Biochemist: The target, an ester cyclase from Gammaproteobacteria, presents a loop glutamate that the starting nanobody surrounds with hydroxyl groups. Numbering runs sequentially along each chain.

The target sequence is MSENSTLDTNKALVRRNFEAIWSQGNLAVADEILAPDYVGHIATLPDAVHGTEAFKQLIAMYHCSFPDTRFEIQDQIAEGNKIATRWIAYGTHRGEFMGIAPSGETMSVTGMSFHRIENGRILESWDDWDALSMLQGMTEDVFQSLSMRI

The starting nanobody is QVQLQESGGGLVQAGGSLRLSCAASERIISRLSVGWFRQGPGKEREFAAAITRSGLSTYYADSVKGRFTISRDNDKNTVYLQMNSLKPDDTAVYYCAAGLLLYPLYLLREEYFDYWGQGTQVTVSS

Computed backbone of the complex, before any changes:
Amino acid sequence: MSENSTLDTNKALVRRNFEAIWSQGNLAVADEILAPDYVGHIATLPDAVHGTEAFKQLIAMYHCSFPDTRFEIQDQIAEGNKIATRWIAYGTHRGEFMGIAPSGETMSVTGMSFHRIENGRILESWDDWDALSMLQGMTEDVFQSLSMRI
Amino acid sequence: QVQLQESGGGLVQAGGSLRLSCAASERIISRLSVGWFRQGPGKEREFAAAITRSGLSTYYADSVKGRFTISRDNDKNTVYLQMNSLKPDDTAVYYCAAGLLLYPLYLLREEYFDYWGQGTQVTVSS
Repeated sequence: MSENSTLDTNKALVRRNFEAIWSQGNLAVADEILAPDYVGHIATLPDAVHGTEAFKQLIAMYHCSFPDTRFEIQDQIAEGNKIATRWIAYGTHRGEFMGIAPSGETMSVTGMSFHRIENGRILESWDDWDALSMLQGMTEDVFQSLSMRI
Repeated sequence: QVQLQESGGGLVQAGGSLRLSCAASERIISRLSVGWFRQGPGKEREFAAAITRSGLSTYYADSVKGRFTISRDNDKNTVYLQMNSLKPDDTAVYYCAAGLLLYPLYLLREEYFDYWGQGTQVTVSS
């Protein structure tokens, strides 16, 4: 398999992660495309997500809160076994999220993800996004709540 | 600053009931997810129950599930822990703790709560 064919295969794998799992909530795909010892680093979580079952629980949590979630990939760069993806996520806040009651607001946030592929599967990921803009879209009192720590 | 104050502790016979209250120093409880933690004699502090800031989700340690009920009344700026069918093993200092933006997974872990009360003693006699 050529270098370009391998890079294209890895890009497709990461694209399927966003389209089938994150956007559609198709948790069975996680068993196909994630390594059993997968580790995920999620910006709003202090601890890494270990294994495919923990990852599925995270996805289910997001879909309970934003049942119409969809990700649109804006750009992808691949080198070796690593893929960087720039995306926009859309959703309507219809369920409790981070303790915040559903606002009914339709929102979008921008983010970036980095994936490491081993043996044709996603072994490790880093997902970072504009969490402040997301929180401001869900509740008007984010700044007042944060100032309570000061 | 946010300050939390527990009340409602005391001495009770096994099988009895108590209701603990947690009030905030300002009318801000509606912005806080609240947890109850307890520390028995010679033991480490452990999770007992939690409720999200919206009140839509509640969580309980296995040891209290079915006997304890956490609730919130934002109009009274208070979170409650109703403790029924008390056992001597429930004897502990009970602490109210609060945090702003907590995922459900982290509501069970004391290190993710920013604000703490001083505790109220619950003693269950046999």

Structural biologist: That glutamate is E96, hydrogen-bonded by T52, S54 and S57 in the binder's CDR2. CDR3 lies against the target's L45, P46, M61 and M98, and salt bridges pair binder R53, R109 and D114 with target D141, D47 and R149, respectively. All structures here are modelled, and every binding effect is a prediction drawn from them.

Biochemist: Does binding get better or worse with L to F at position 102, in CDR3?

Structural biologist: Better, the prediction says. The leucine only grazes target M98 and G99, whereas F102 forms a backbone-to-backbone hydrogen bond with M98, so the ring may help by positioning the loop. Binder Y103 gains packing on target P46 but loses T44 and M61, and binder R31 loses its hydrogen bond to target Q144. This becomes the template, our best design so far.

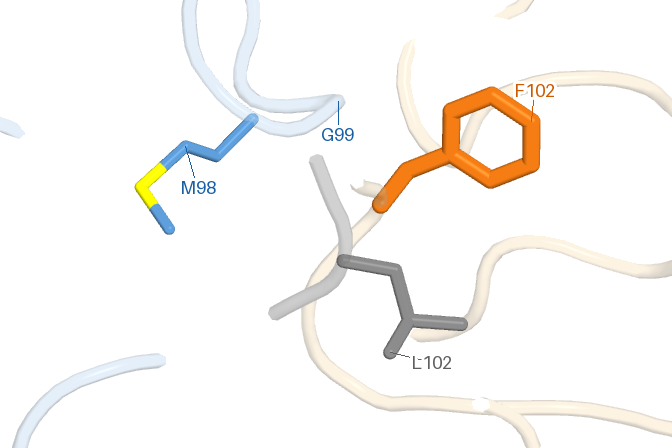
L to F at position 102 beside target M98 and G99, with the old side chain gray, the new one orange and target residues blue. Here and below, any dashes link polar atoms that lie close in one sampled model; some don't hold up in repeat predictions, and the text doesn't count them.

Biochemist: Up, down or flat after R to Y at position 31, in CDR1, with T to K at 52?

Structural biologist: Sharply down in the prediction, with no reliable placement on the target. In the template, R31 salt-bridges target D141, while T52 hydrogen-bonds target E96 and packs on it and G99. Tyrosine lacks the charge and lysine may be too long; either could be responsible.

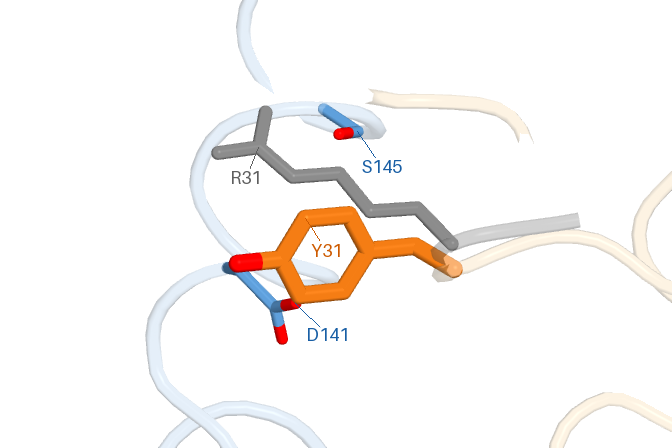
R to Y at position 31, laid onto the template's pose, near target D141 and S145.

Biochemist: Does I to T at position 28, in CDR1, with S to R at 57 at least match the template?

Structural biologist: No, it is predicted to fall far short, and its placement is uncertain. I28 has no steady contact in the template, but S57 hydrogen-bonds target E96. Arginine complements that charge yet may not fit where a serine does, though the substitutions are not separated here.

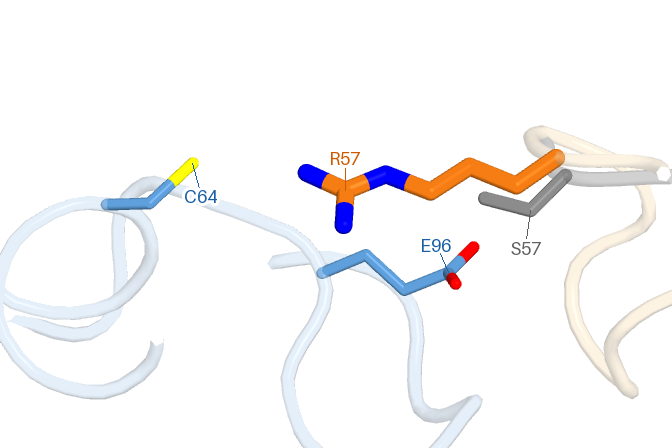
S to R at position 57, with target C64 and E96.

Biochemist: Which direction does binding move with T to H at position 52 and F to I at 102?

Structural biologist: Steeply downward, as modelled, with no dependable binding mode. A ring replaces the hydroxyl that bonds target E96, and a beta-branched residue takes the position whose backbone bonds target M98. Both could disturb the hold on that loop.

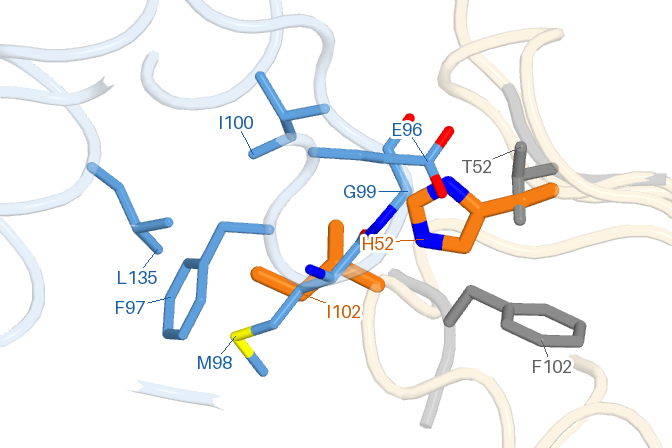
T to H at position 52 and F to I at 102, laid onto the template's pose, by target E96 through I100 and L135.

Biochemist: Predict the effect of R to I at position 31 on complex formation.

Structural biologist: It is predicted to be strongly disfavoured, and the models settle on no clear complex. Isoleucine cannot reproduce the salt bridge to target D141, and probably lacks the reach to pack there as arginine does.

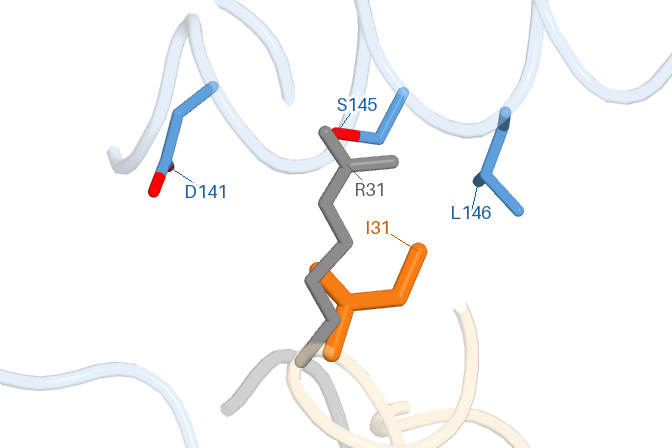
R to I at position 31, near target D141, S145 and L146.

Biochemist: Better or worse with R to Q at position 53 and S to L at 57?

Structural biologist: Much worse, most likely, with no trustworthy pose. R53 packs on target G99 and pairs with D141, and glutamine gives up that charge. Leucine gives up the hydroxyl facing target E96. I cannot apportion the loss.

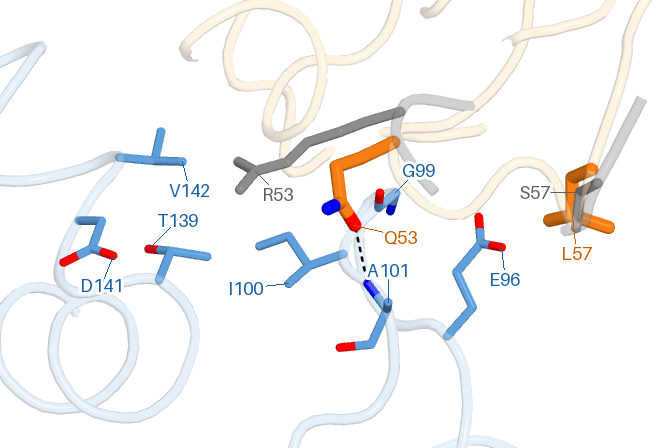
R to Q at position 53 and S to L at 57, with target residues including E96, G99 and D141.

Biochemist: Up, down or flat after L to K at position 101, in CDR3?

Structural biologist: Far down, by prediction, and the nanobody finds no convincing seat. L101 packs against target M98. Lysine presumably brings a charge into a greasy spot, where shedding its water is costly.

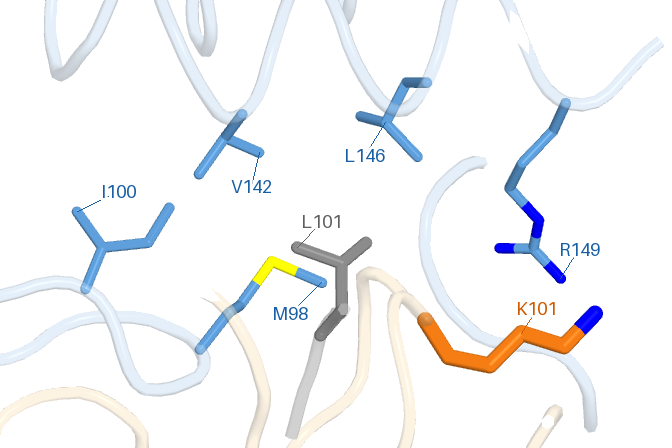
L to K at position 101, laid onto the template's pose, near target M98, I100, V142 and L146.

Biochemist: Is R to T at position 109 at least as good as the template?

Structural biologist: No, its predicted binding falls short. The salt bridge to target D47 goes, and the short, neutral threonine makes no lasting contact. Binder R31 also loses its bridge to target D141, and new packing of binder L101 on target L135 apparently does not compensate.

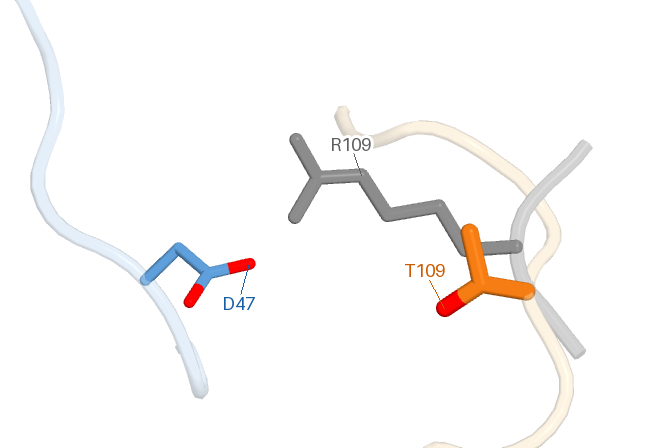
R to T at position 109, beside target D47.

Biochemist: Which way does binding move with S to L at position 57 and P to G at 104?

Structural biologist: Far downward in the models, which cannot place it confidently. Besides removing a hydrogen bond donor from target E96, this takes away the proline that packs on target M61. Glycine may also loosen CDR3.

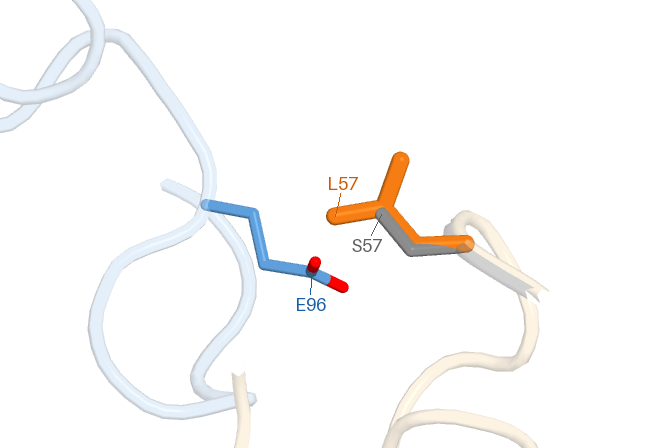
S to L at position 57, laid onto the template's pose, beside target E96.

Biochemist: What do L to P at position 56 and D to R at 114 do to complex formation?

Structural biologist: They are predicted to disfavour it heavily, leaving no well-defined complex. L56 packs on target E96, and proline could distort CDR2. Meanwhile, arginine at 114 puts a like charge where the aspartate pairs with target R149. Either might suffice.

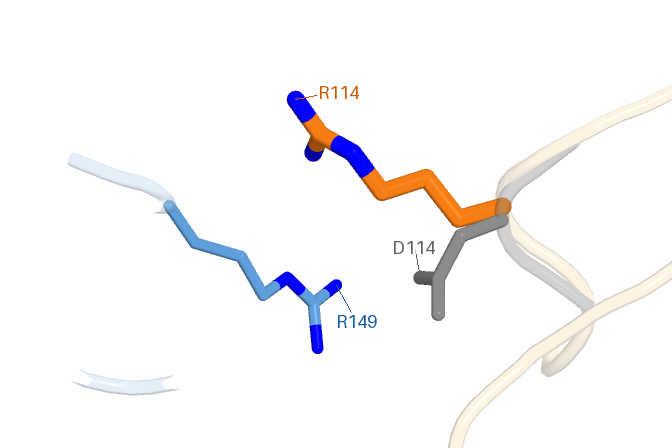
D to R at position 114, laid onto the template's pose, beside target R149.

Biochemist: Better or worse with L to K at position 100 and F back to L at 102?

Structural biologist: Much worse, in all likelihood, with no credible pose. In the template, L100 packs on target S145 and F102 bonds to the backbone of target M98. The starting design has a defined interface with L102, which points to the lysine, perhaps unwelcome near target L146 and R149.

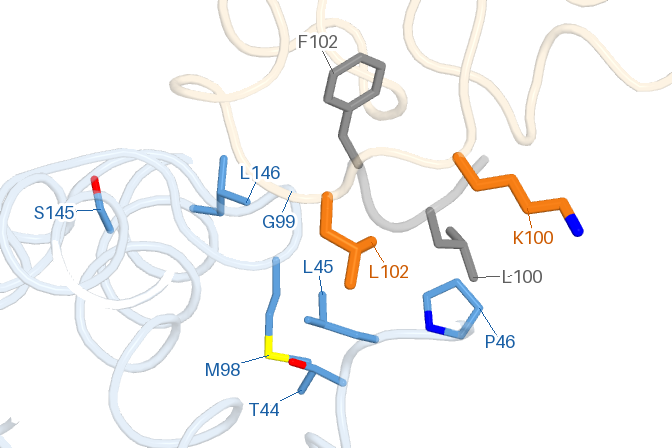
L to K at position 100 and F to L at 102, with target residues including M98, S145 and L146.

Biochemist: Up, down or flat after S to L at position 57 with L to D at 108, in CDR3?

Structural biologist: Well down, the prediction says, and the placement is unreliable. L108 has no steady target contact, though an aspartate could affect its own loop. Every variant with leucine at 57 fares badly, which implicates the lost bond to target E96, although that substitution never appears alone.

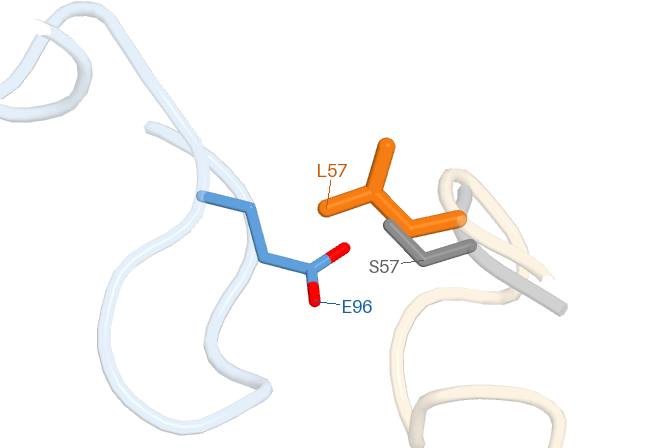
S to L at position 57, next to target E96.

Biochemist: Does G to A at position 99 with L to I at 100, both in CDR3, at least match the template?

Structural biologist: Yes, it is predicted to surpass it. Where leucine packs on target S145, isoleucine also engages L146 and R149, and binder L101 adds target L135. Neither residue at binder position 99 makes steady contact, but alanine might stiffen the loop, so the pair shares the credit. Both enter the template.

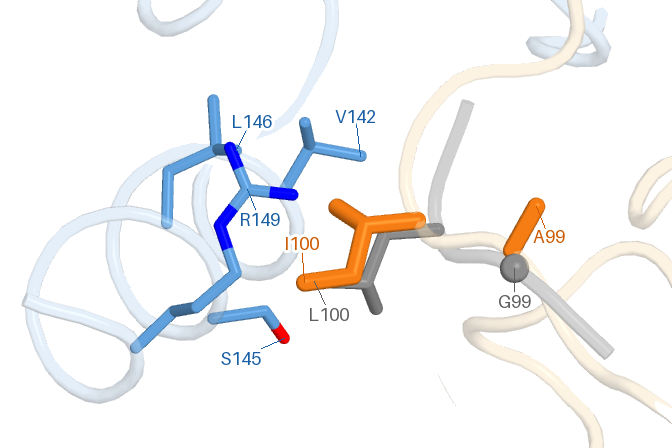
G to A at position 99 and L to I at 100, with target V142, S145, L146 and R149.

Biochemist: Which direction does binding move with I to T at position 28 and L to Y at 107, in CDR3?

Structural biologist: Upward, as computed, and this becomes the template. Neither position steadily touches the target before or after, so contacts do not explain the gain. Since T28 is tolerated here, arginine at 57 looks the likelier cause of their earlier joint loss.

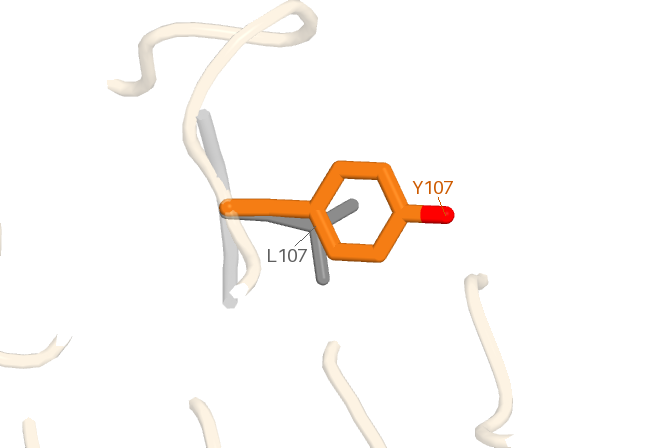
L to Y at position 107, with no target residue close enough to be drawn.

Biochemist: Predict the effect of L to N at position 56 on complex formation.

Structural biologist: It is predicted to be strongly disfavoured. Asparagine still packs on target E96 and even adds a backbone hydrogen bond to it, so the contacts offer no clear reason. Leucine's nonpolar surface may matter more.

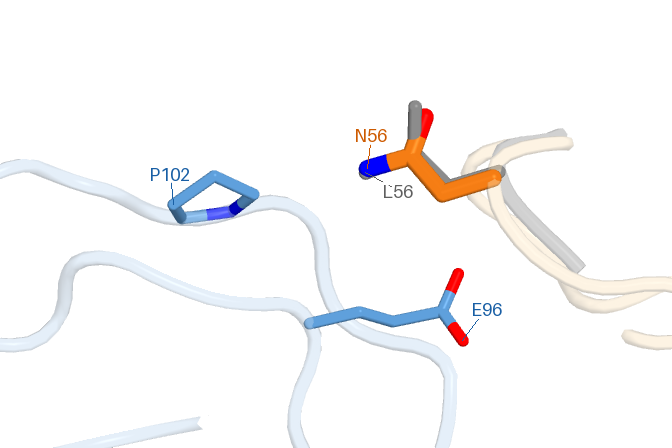
L to N at position 56, near target E96 and P102.

Biochemist: Better or worse with T to D at position 52?

Structural biologist: Far worse, most likely, with no dependable pose. A carboxylate replaces the hydroxyl donating to target E96 and probably repels it. Lysine and histidine also fare badly here, though with other substitutions, suggesting that size matters as well as charge.

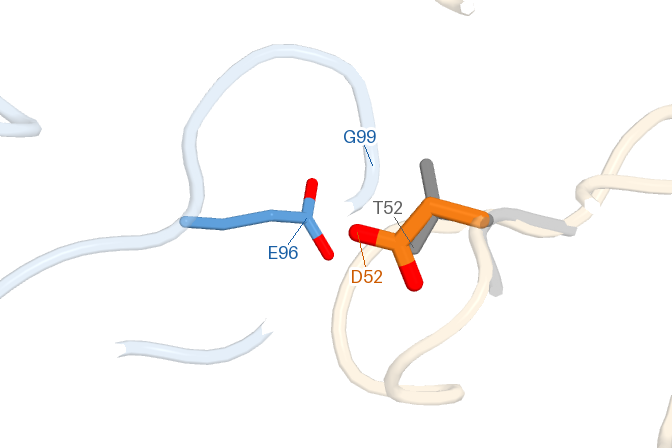
T to D at position 52, laid onto the template's pose, beside target E96 and G99.

Biochemist: Up, down or flat after L to W at position 56?

Structural biologist: Down in the prediction, though less than with asparagine. Tryptophan keeps the packing on target E96 and reaches target P102, yet the extra contact brings no benefit. I infer that a medium-sized aliphatic side chain fits best.

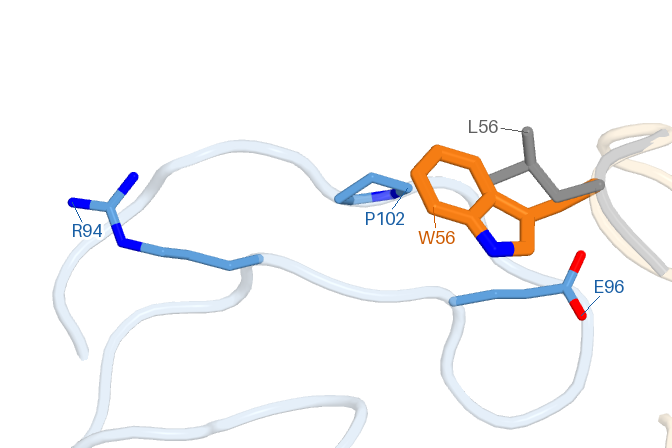
L to W at position 56, with target R94, E96 and P102.

Biochemist: Is R to T at position 53 with D to G at 114 at least as good as the template?

Structural biologist: No, it is predicted to fall far short. T53 only brushes target G99 and loses the salt bridge to D141, while G114 leaves target R149 without its charged partner. Their separate costs are unknown.

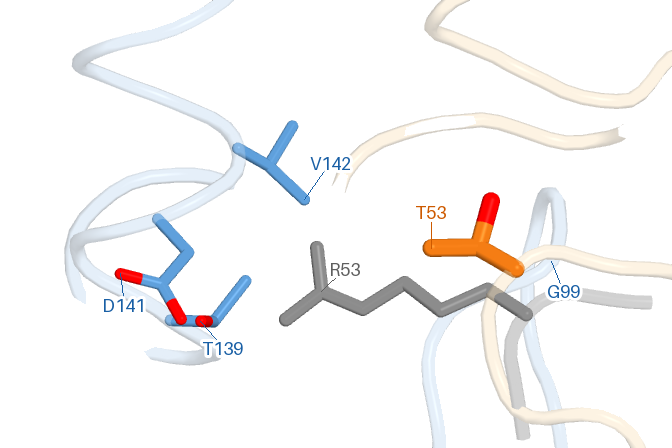
R to T at position 53, near target G99, T139, D141 and V142.

Biochemist: Which design comes out best overall?

Structural biologist: The one carrying T28, A99, I100, F102 and Y107. It is predicted to bind far better than the start, with moderate confidence in its interface.

Its sequence is QVQLQESGGGLVQAGGSLRLSCAASERTISRLSVGWFRQGPGKEREFAAAITRSGLSTYYADSVKGRFTISRDNDKNTVYLQMNSLKPDDTAVYYCAAAILFYPLYYLREEYFDYWGQGTQVTVSS

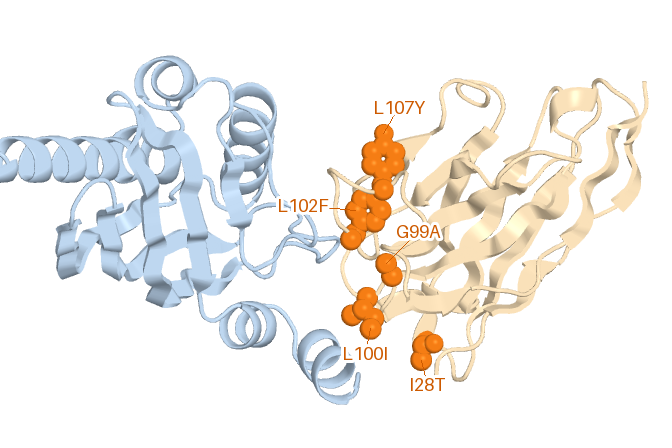
The whole final complex, with the target pale blue, the binder pale orange and side chains that differ from the start as orange spheres.

Biochemist: So what does this target want from a binder?

Structural biologist: Around target E96, the predictions favour small hydroxyl side chains at binder 52, 54 and 57, with leucine at 56. They favour arginines at 31 and 53 beside target D141, arginine at 109 for D47, and aspartate at 114 for R149.

In CDR3 they favour nonpolar packing: I100 and L101 against target L146, L101 and F102 at target M98, and P104 on target M61. Binder Y103, Y106 and Y112 cover the target's L45 to D47 stretch, though they, like S54, are never varied.

The models argue against charged or bulky residues at 52 and 57, lysine at 100 or 101, and giving up salt bridges. As position 56 shows, an extra contact need not improve predicted binding.